# Reading the interface of a minibinder for S-adenosylmethionine decarboxylase

The starting design is a 65-residue helical minibinder that lies across a β-sheet of the S-adenosylmethionine decarboxylase proenzyme from Clostridia.

Target sequence: MSNSLGRHVLAEIYGCSFEILNNREEVEAIMVNAALEAGAEVREVVFHKFSPQGVSGVVVISESHLAIHTWPELGYAAVDVFTCGDQVNPWDACNYLTEQFKAGHMTATEMKRGLVEDPKEAVNL

Starting binder: GPITREEFIELIADWYAPRFPEGDQEELRRDLRETANAPGVKDDEIPAVTALVFARHLKRYAARS

Predicted structure:
């Protein structure tokens, strides 16, 4: 039996457009749309543009989230997609982000994650 | 794979912290631990509450900058 809380995809997205990754409004819109495309109800949205460049932010949905940090100078974004149950497909969200950031390459790892009180009942992926 | 609550909190802190100065990173880690371990927080709520802590720190940082 699995004690998984959900699906957790950690994605590194390369070759992204500098202009997109450095634009808070565009990164925010893309991230919110990724959550909506995945079937989620958005609860809170917080994004901040750092000086001289880079955007960080989070879209909070129910008991899940999508978070991002961008390094426009490297064409690189680090993305965290955590989704509960079977309602939302985190890989669809990551593919959408890769397309919208005009990326050349993406690497990602999916782990089924759970918090357990008794490690003896834990199940690996 | 399966992880403890404490391991999840540290993983999430390491993922969220890099955009903040080192001192702000320490504050973020403290708040994550306190909030995630607060009485009444269920395991299935941990991902959302940790994300809200991150959101709060982004807001605080923006207000100071």
């Amino acid at each position: 039996m699995s004690n998984s809380l959900g699906r957790h995809v950690l994605a590194e997205i390369y070759g992204c457009s500098f202009e997109i990754l450095n634009n808070r409004e565009e990164v925010e819109a893309i991230m919110v749309n990724a959550a909506l495309e995945a079937g989620a109800e958005v609860r809170e949205v917080v994004f901040h543009k750092f000086s001289p460049q880079g955007v960080s932010g989070v879209v909070v949905i129910s008991e899940s989230h999508l978070a991002i940090h961008t390094w426009p100078e490297l064409g690189y974004a680090a993305v965290d997609v955590f989704t509960c149950g079977d309602q939302v497909n985190p890989w669809d969200a990551c593919n959408y982000l890769t397309e919208q950031f005009k990326a050349g390459h993406m690497t990602a790892t999916e782990m089924k994650r759970g918090l357990v009180e008794d490690p003896k009942e834990a199940v690996n992926l | 794979g399966p992880i403890t609550r404490e391991e999840f909190i540290e993983l999430i802190a390491d993922w969220y912290a890099p955009r903040f100065p080192e001192g702000d990173q320490e504050e973020l880690r403290r708040d994550l631990r306190e909030t995630a371990n607060a009485p009444g927080v269920k395991d299935d709520e941990i991902p959302a509450v940790t994300a809200l802590v991150f959101a709060r720190h982004l807001k605080r940082y923006a207000a100071r900058s």

The binder's first and third helices make most of the interface. From helix 1, Trp15 packs against the target's Leu10, Ala78, Val79 and Asp80, while Tyr16 hydrogen bonds to target His65. In the following loop, Arg19 lies against the target's Phe50, His69 and Trp71. Helix 3 runs over the sheet, setting Pro47 on target Phe82, Phe54 on target Val58 and His69, and Leu58 on a patch around target Val46. Beside that patch, binder Lys59 forms a salt bridge with target Glu44.

All the structures here are predictions, and the rankings come from a computational score, not from experiment. Each edit is made to the best binder so far and compared with it.

## 1. L58S

L58S, in helix 3, ranked worse. The leucine had covered the target's Val46, Phe50, Ser56 and Gly57, and with serine there was no confident pose. Serine is short and polar, so it probably leaves this largely nonpolar patch uncovered.

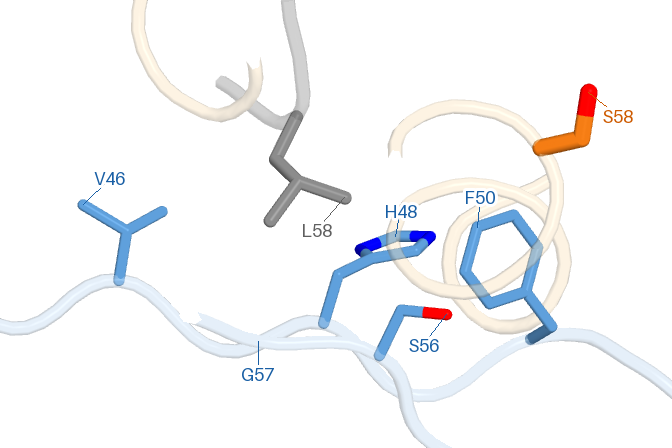
L58S laid onto the earlier design's pose; in all close-ups the old side chain is gray, the new one orange and the target's residues blue. Dashes in these pictures mark polar contacts in a single prediction; the text goes by what most predictions agree on, which may be fewer bonds.

## 2. F8Y

F8Y, in helix 1, ranked better and became the running best. Phenylalanine had packed on Leu115, in a target loop. Tyrosine instead packs against target His8 and Met111 and hydrogen bonds to that histidine. The likely advantage is that the position keeps an aromatic ring while acquiring a hydroxyl suited to a polar neighbor.

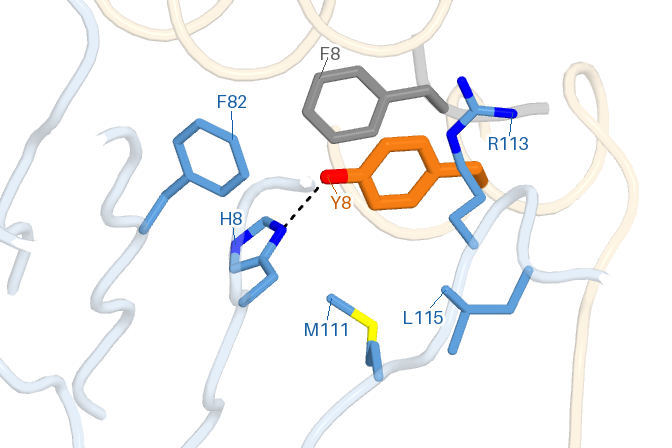
F8Y with target His8, Phe82, Met111, Arg113 and Leu115.

## 3. F54P

F54P ranked far worse. The phenylalanine ring had rested on the target's Val58 and His69, and the variant could not be placed with confidence. Proline removes that ring and, lacking an amide hydrogen, interrupts the backbone hydrogen bonding in the middle of helix 3. Either could be responsible, and this edit cannot separate them.

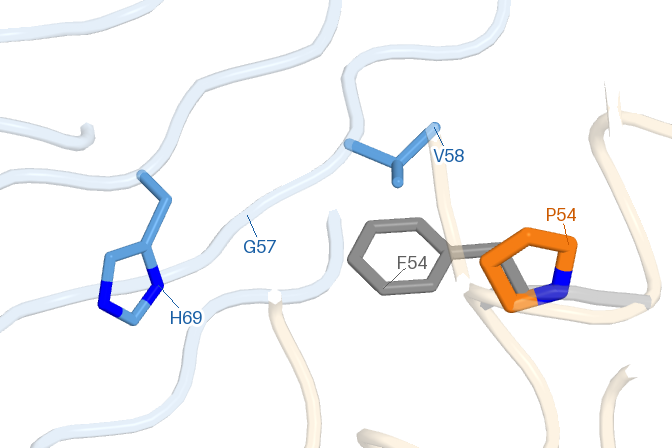
F54P with target Gly57, Val58 and His69.

## 4. W15N

W15N ranked worse. Tryptophan had spread from helix 1 over the target's Leu10, Ala78, Val79 and Asp80. Asparagine keeps the backbone hydrogen bond to target His69 but none of this packing, and binder Tyr8 also stops packing on target His8. Since the backbone bond survives, the value of Trp15 seems to lie in its broad indole ring.

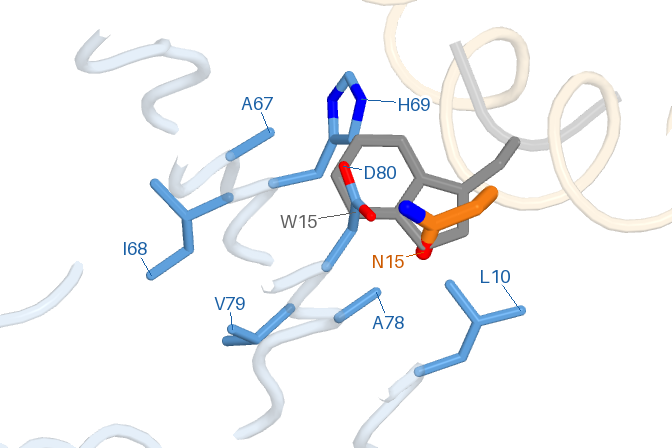
W15N with target Leu10, Ala67, Ile68, His69, Ala78, Val79 and Asp80.

## 5. L58F

L58F ranked far worse. In the running best, Leu58 sits among the target's Val46, His48, Phe50, Ser56 and Gly57, whereas phenylalanine gave no confident pose. Being hydrophobic is evidently not enough. A larger, rigid ring may not fit where the helix passes over the sheet.

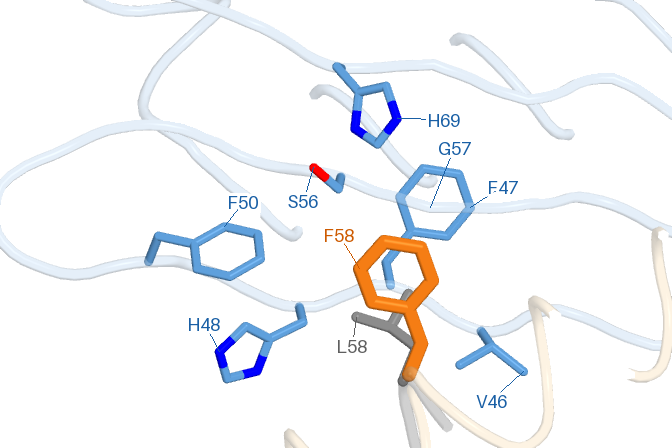
L58F with target Val46, Phe47, His48, Phe50, Ser56, Gly57 and His69.

## 6. P47L

P47L, early in helix 3, ranked worse. Proline had packed on target Phe82, and leucine keeps that contact while also reaching target His8 and His65. The contacts therefore do not explain the drop. Proline's restricted backbone may help shape this part of the helix in a way that extra packing cannot replace.

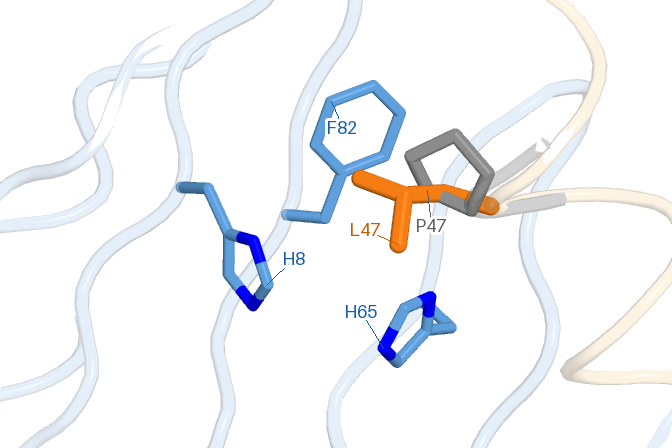
P47L with target His8, His65 and Phe82.

## 7. R19E

R19E, in the loop after helix 1, ranked worse. Arginine had packed on the target's Phe50, His69 and Trp71 and hydrogen bonded to the backbone of its Gln53. Glutamate touches target Phe50, Ser56 and His69, but loses both the tryptophan contact and the hydrogen bond. A carboxylate cannot donate to a backbone carbonyl, which may account for the result, though the reversed charge could contribute.

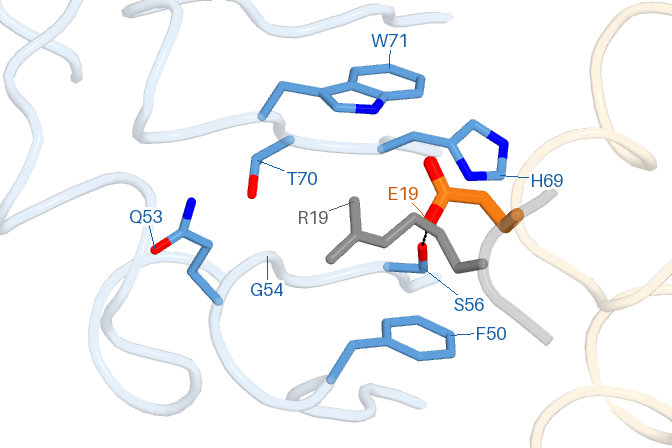
R19E with target Phe50, Gln53, Gly54, Ser56, His69, Thr70 and Trp71.

## 8. P47T

P47T ranked worse. Threonine packs on target Phe82 as proline did, but elsewhere binder Tyr8 loses its hydrogen bond to target His8. Leucine and threonine have both kept the local contact and still ranked lower, which suggests that proline contributes geometry as well as packing.

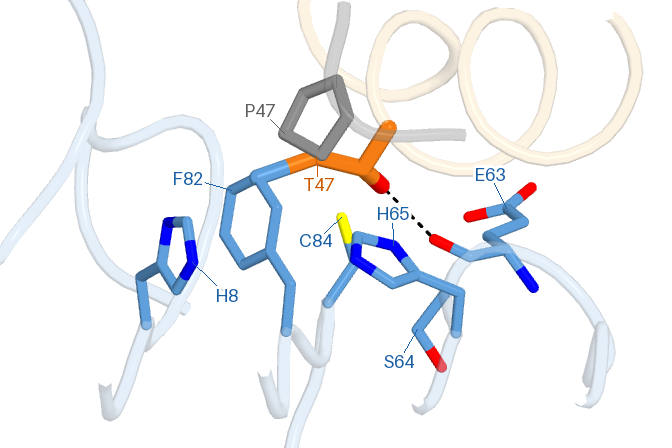
P47T with target His8, Glu63, Ser64, His65, Phe82 and Cys84.

## 9. Y8N

Y8N ranked far worse. Tyrosine had hydrogen bonded to target His8 and packed on both it and Met111, and with asparagine no confident pose emerged. Asparagine can form hydrogen bonds too, but it is much shorter and has no ring. Both phenylalanine and tyrosine supported a pose, so aromatic bulk and reach probably come first here.

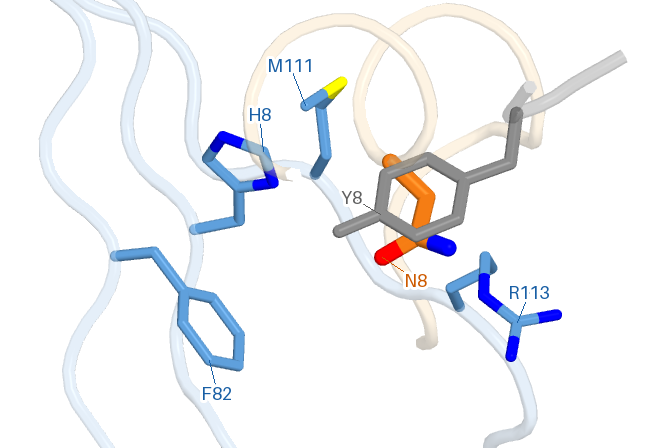
Y8N laid onto the earlier design's pose, with target His8, Phe82, Met111 and Arg113.

## 10. L58E

L58E ranked far worse. The leucine's packing on target Val46, His48, Phe50, Ser56 and Gly57 gave way to a prediction with no reliable placement. Glutamate is not far from leucine in size, so the likelier problem is the cost of stripping water from a charge to set it against valine and phenylalanine.

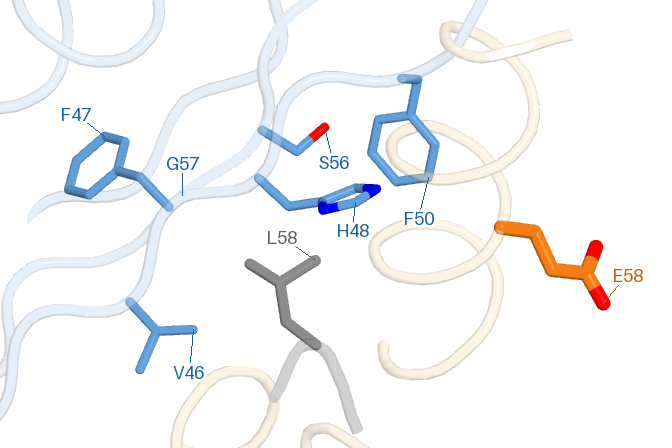
L58E laid onto the earlier design's pose, with target Val46, Phe47, His48, Phe50, Ser56 and Gly57.

## 11. Y16R

Y16R, in helix 1, ranked far worse. Tyrosine had hydrogen bonded to target His65, and the arginine variant had no confident pose. That bond alone seems a thin explanation for so large a fall. The ring may also support the binder's own packing and hold the hydroxyl in place, jobs that a flexible, charged chain would do poorly.

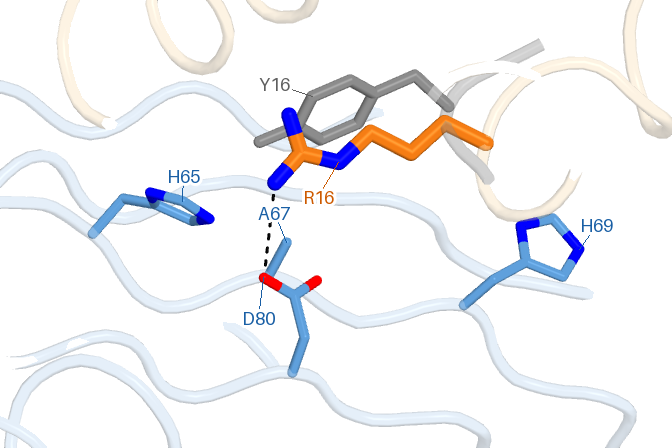
Y16R with target His65, Ala67, His69 and Asp80.

## 12. P47Q

P47Q ranked far worse. Where proline had sat against target Phe82, glutamine left the binder without a confident placement. Like leucine and threonine, it gives up proline's backbone restraint. It also brings a long polar side chain to an aromatic surface, which may be why it fell further than they did.

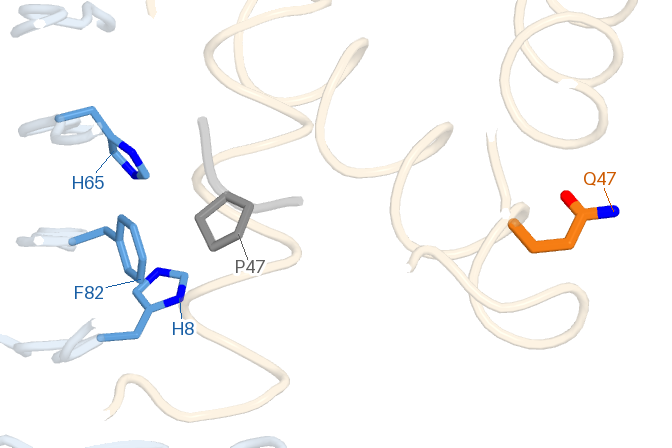
P47Q laid onto the earlier design's pose, with target His8, His65 and Phe82.

## 13. L58Y

L58Y ranked far worse. Leucine had fitted the patch around target Val46 and Phe50, but tyrosine, like phenylalanine, produced no confident pose. Crowding by the ring is a plausible cause for both. Taken with serine and glutamate, these results suggest that the site selects for size and nonpolar character together.

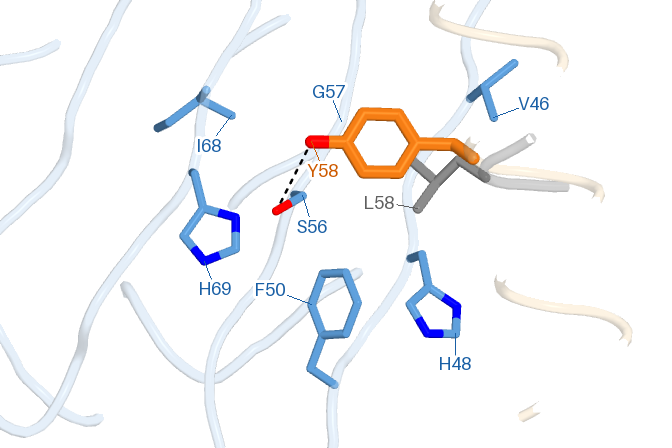
L58Y with target Val46, His48, Phe50, Ser56, Gly57, Ile68 and His69.

## 14. I12L

I12L, in helix 1, ranked far better and became the running best. Isoleucine had only grazed target His8, and leucine only grazes target His8 and Asp80, while binder Tyr8 loses its packing on target Met111. These contacts do not explain the rise. Leucine favors a helix more than β-branched isoleucine does and may pack better within the binder, but that is an inference.

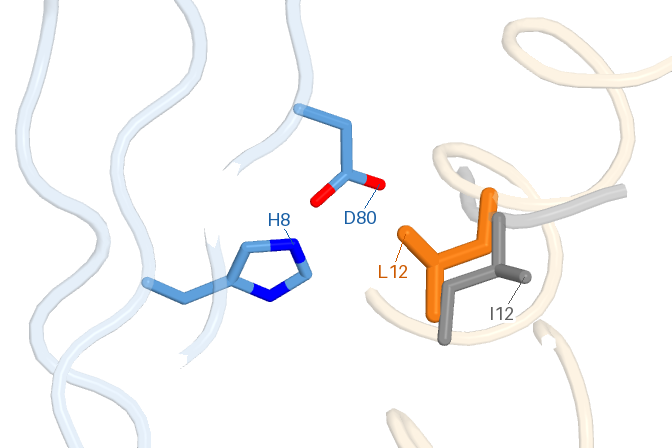
I12L with target His8 and Asp80.

## 15. A48N

A48N, in helix 3, ranked better and took over as the best design. Alanine had barely reached Glu63, in a target loop. Asparagine hydrogen bonds to that residue's backbone and to target His65, and packs on target Glu63, Ser64 and Phe82. Its amide can both donate and accept hydrogen bonds, which appears to suit a polar spot that the methyl group had left unused.

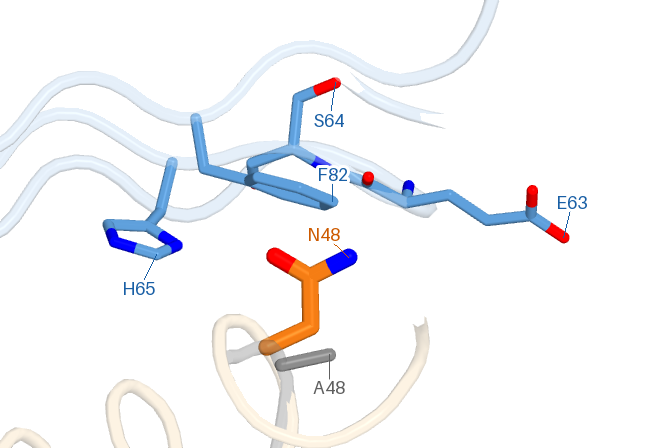
A48N with target Glu63, Ser64, His65 and Phe82.

## 16. R19Q

R19Q ranked about the same, so the best design kept its arginine. Glutamine preserves the packing on target Phe50, His69 and Trp71 and hydrogen bonds to the target backbone at Thr70 instead of Gln53. Binder Phe54 also picks up a contact with target Gly57. A positive charge thus seems dispensable, provided the side chain can lie along the rings and donate a hydrogen bond, which the similarly shaped glutamate could not do.

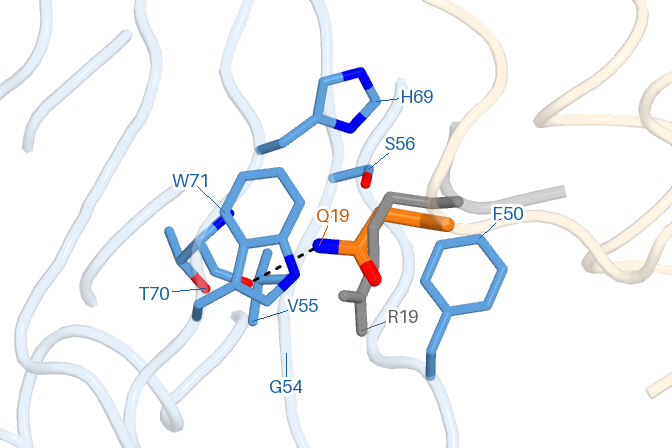
R19Q with target Phe50, Gly54, Val55, Ser56, His69, Thr70 and Trp71.

## 17. S65Q

S65Q, at the binder's C-terminus, ranked better and became the running best. Serine had scarcely touched target His48, whereas the longer glutamine packs against it. This probably extends the surface that binder Tyr61 and Ala62 already present to the same histidine, although chain ends are often mobile and the exact placement deserves caution.

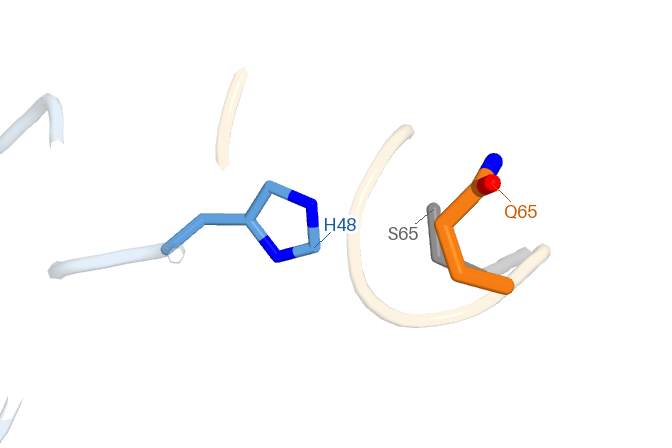
S65Q with target His48.

## 18. A55I

A55I, in helix 3, ranked worse. Alanine had lightly touched target Val46 and Val58, and isoleucine packs properly on the latter. Binder Leu11 also gains a contact with target Leu10, and binder Arg19 a salt bridge with target Glu73. However, binder Asn48 loses its packing on target Ser64 and its hydrogen bond to target His65, and binder Leu52 comes away from target Val60. The extra bulk seems to shift helix 3 at the expense of contacts earlier along it.

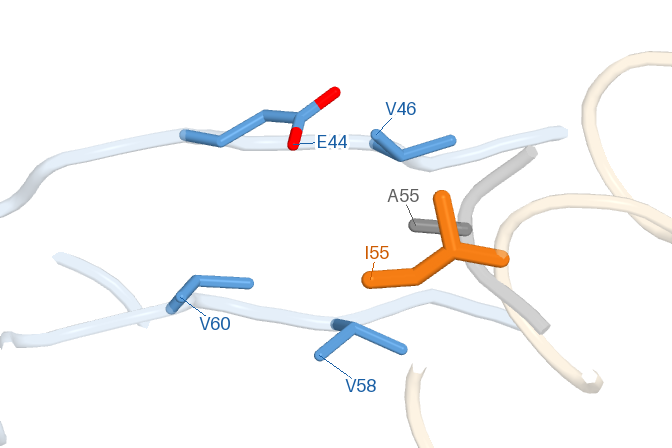
A55I with target Glu44, Val46, Val58 and Val60.

## 19. R19V

R19V ranked worse. Valine still packs on target Phe50, His69 and Trp71, but cannot replace arginine's hydrogen bond to the backbone of target Gln53. Binder Trp15 loses its packing on target Ala67, Ile68 and His69 while gaining a hydrogen bond to target Asp80, and binder Ile3 and Phe20 newly touch target Met111 and Phe50, respectively. The changes around Trp15 may matter, but the missing bond fits the whole series: arginine and glutamine hydrogen bond to the target backbone, while the lower-ranked glutamate and valine do not.

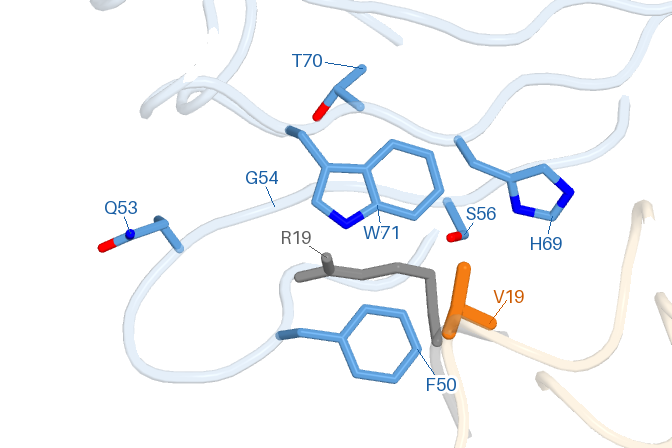
R19V with target Phe50, Gln53, Gly54, Ser56, His69, Thr70 and Trp71.

## The best design

The overall best is the design from trial 17, carrying F8Y, I12L, A48N and S65Q. It ranked far better than the start, and its predicted interface is confident. In this complex, binder Tyr8, Leu12 and Pro47 all pack on target His8, Tyr8 also rests on target Arg113, and binder Tyr16 hydrogen bonds to target Asp80 as well as His65.

Final binder: GPITREEYIELLADWYAPRFPEGDQEELRRDLRETANAPGVKDDEIPNVTALVFARHLKRYAARQ

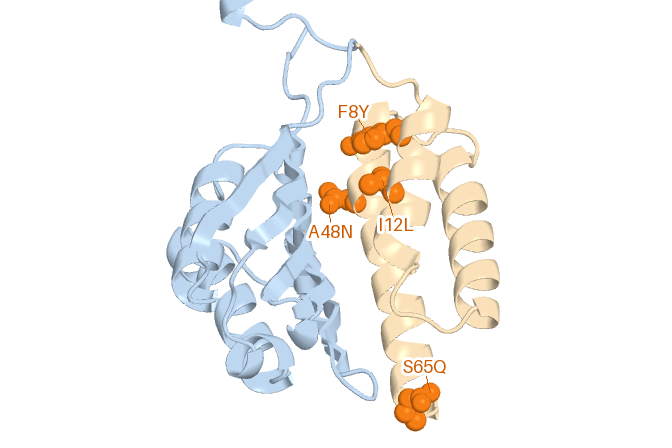
The whole final complex, with the target pale blue, the binder pale orange and the side chains that differ from the start as orange spheres.

## What this target wants from a binder

On helix 1, the predictions favor large aromatic side chains: Trp15 to cover the sheet, and Tyr8 and Tyr16 to hydrogen bond to the target's His8 and His65. Leucine is preferred to isoleucine at binder position 12, for reasons the contacts leave open. Binder position 19 appears to need a long hydrogen bond donor, arginine or glutamine, that lies against the target's aromatic rings and reaches its backbone.

On helix 3, they favor Pro47 against target Phe82, Phe54 over target Val58 and His69, and the medium-sized aliphatic Leu58 beside target Val46 and Phe50. Amides suit places where a small residue barely reached a polar neighbor, as with binder Asn48 by target Glu63 and His65, and the binder's terminal Gln65 on target His48.

The changes to avoid in the binder are trading the helix 1 aromatics for small polar or charged residues, putting proline at position 54 or removing it from 47, and placing a small polar, acidic or aromatic side chain at 58. Added bulk also needs care: leucine at 47 and isoleucine at 55 each made new contacts, yet both ranked below the smaller residues they replaced.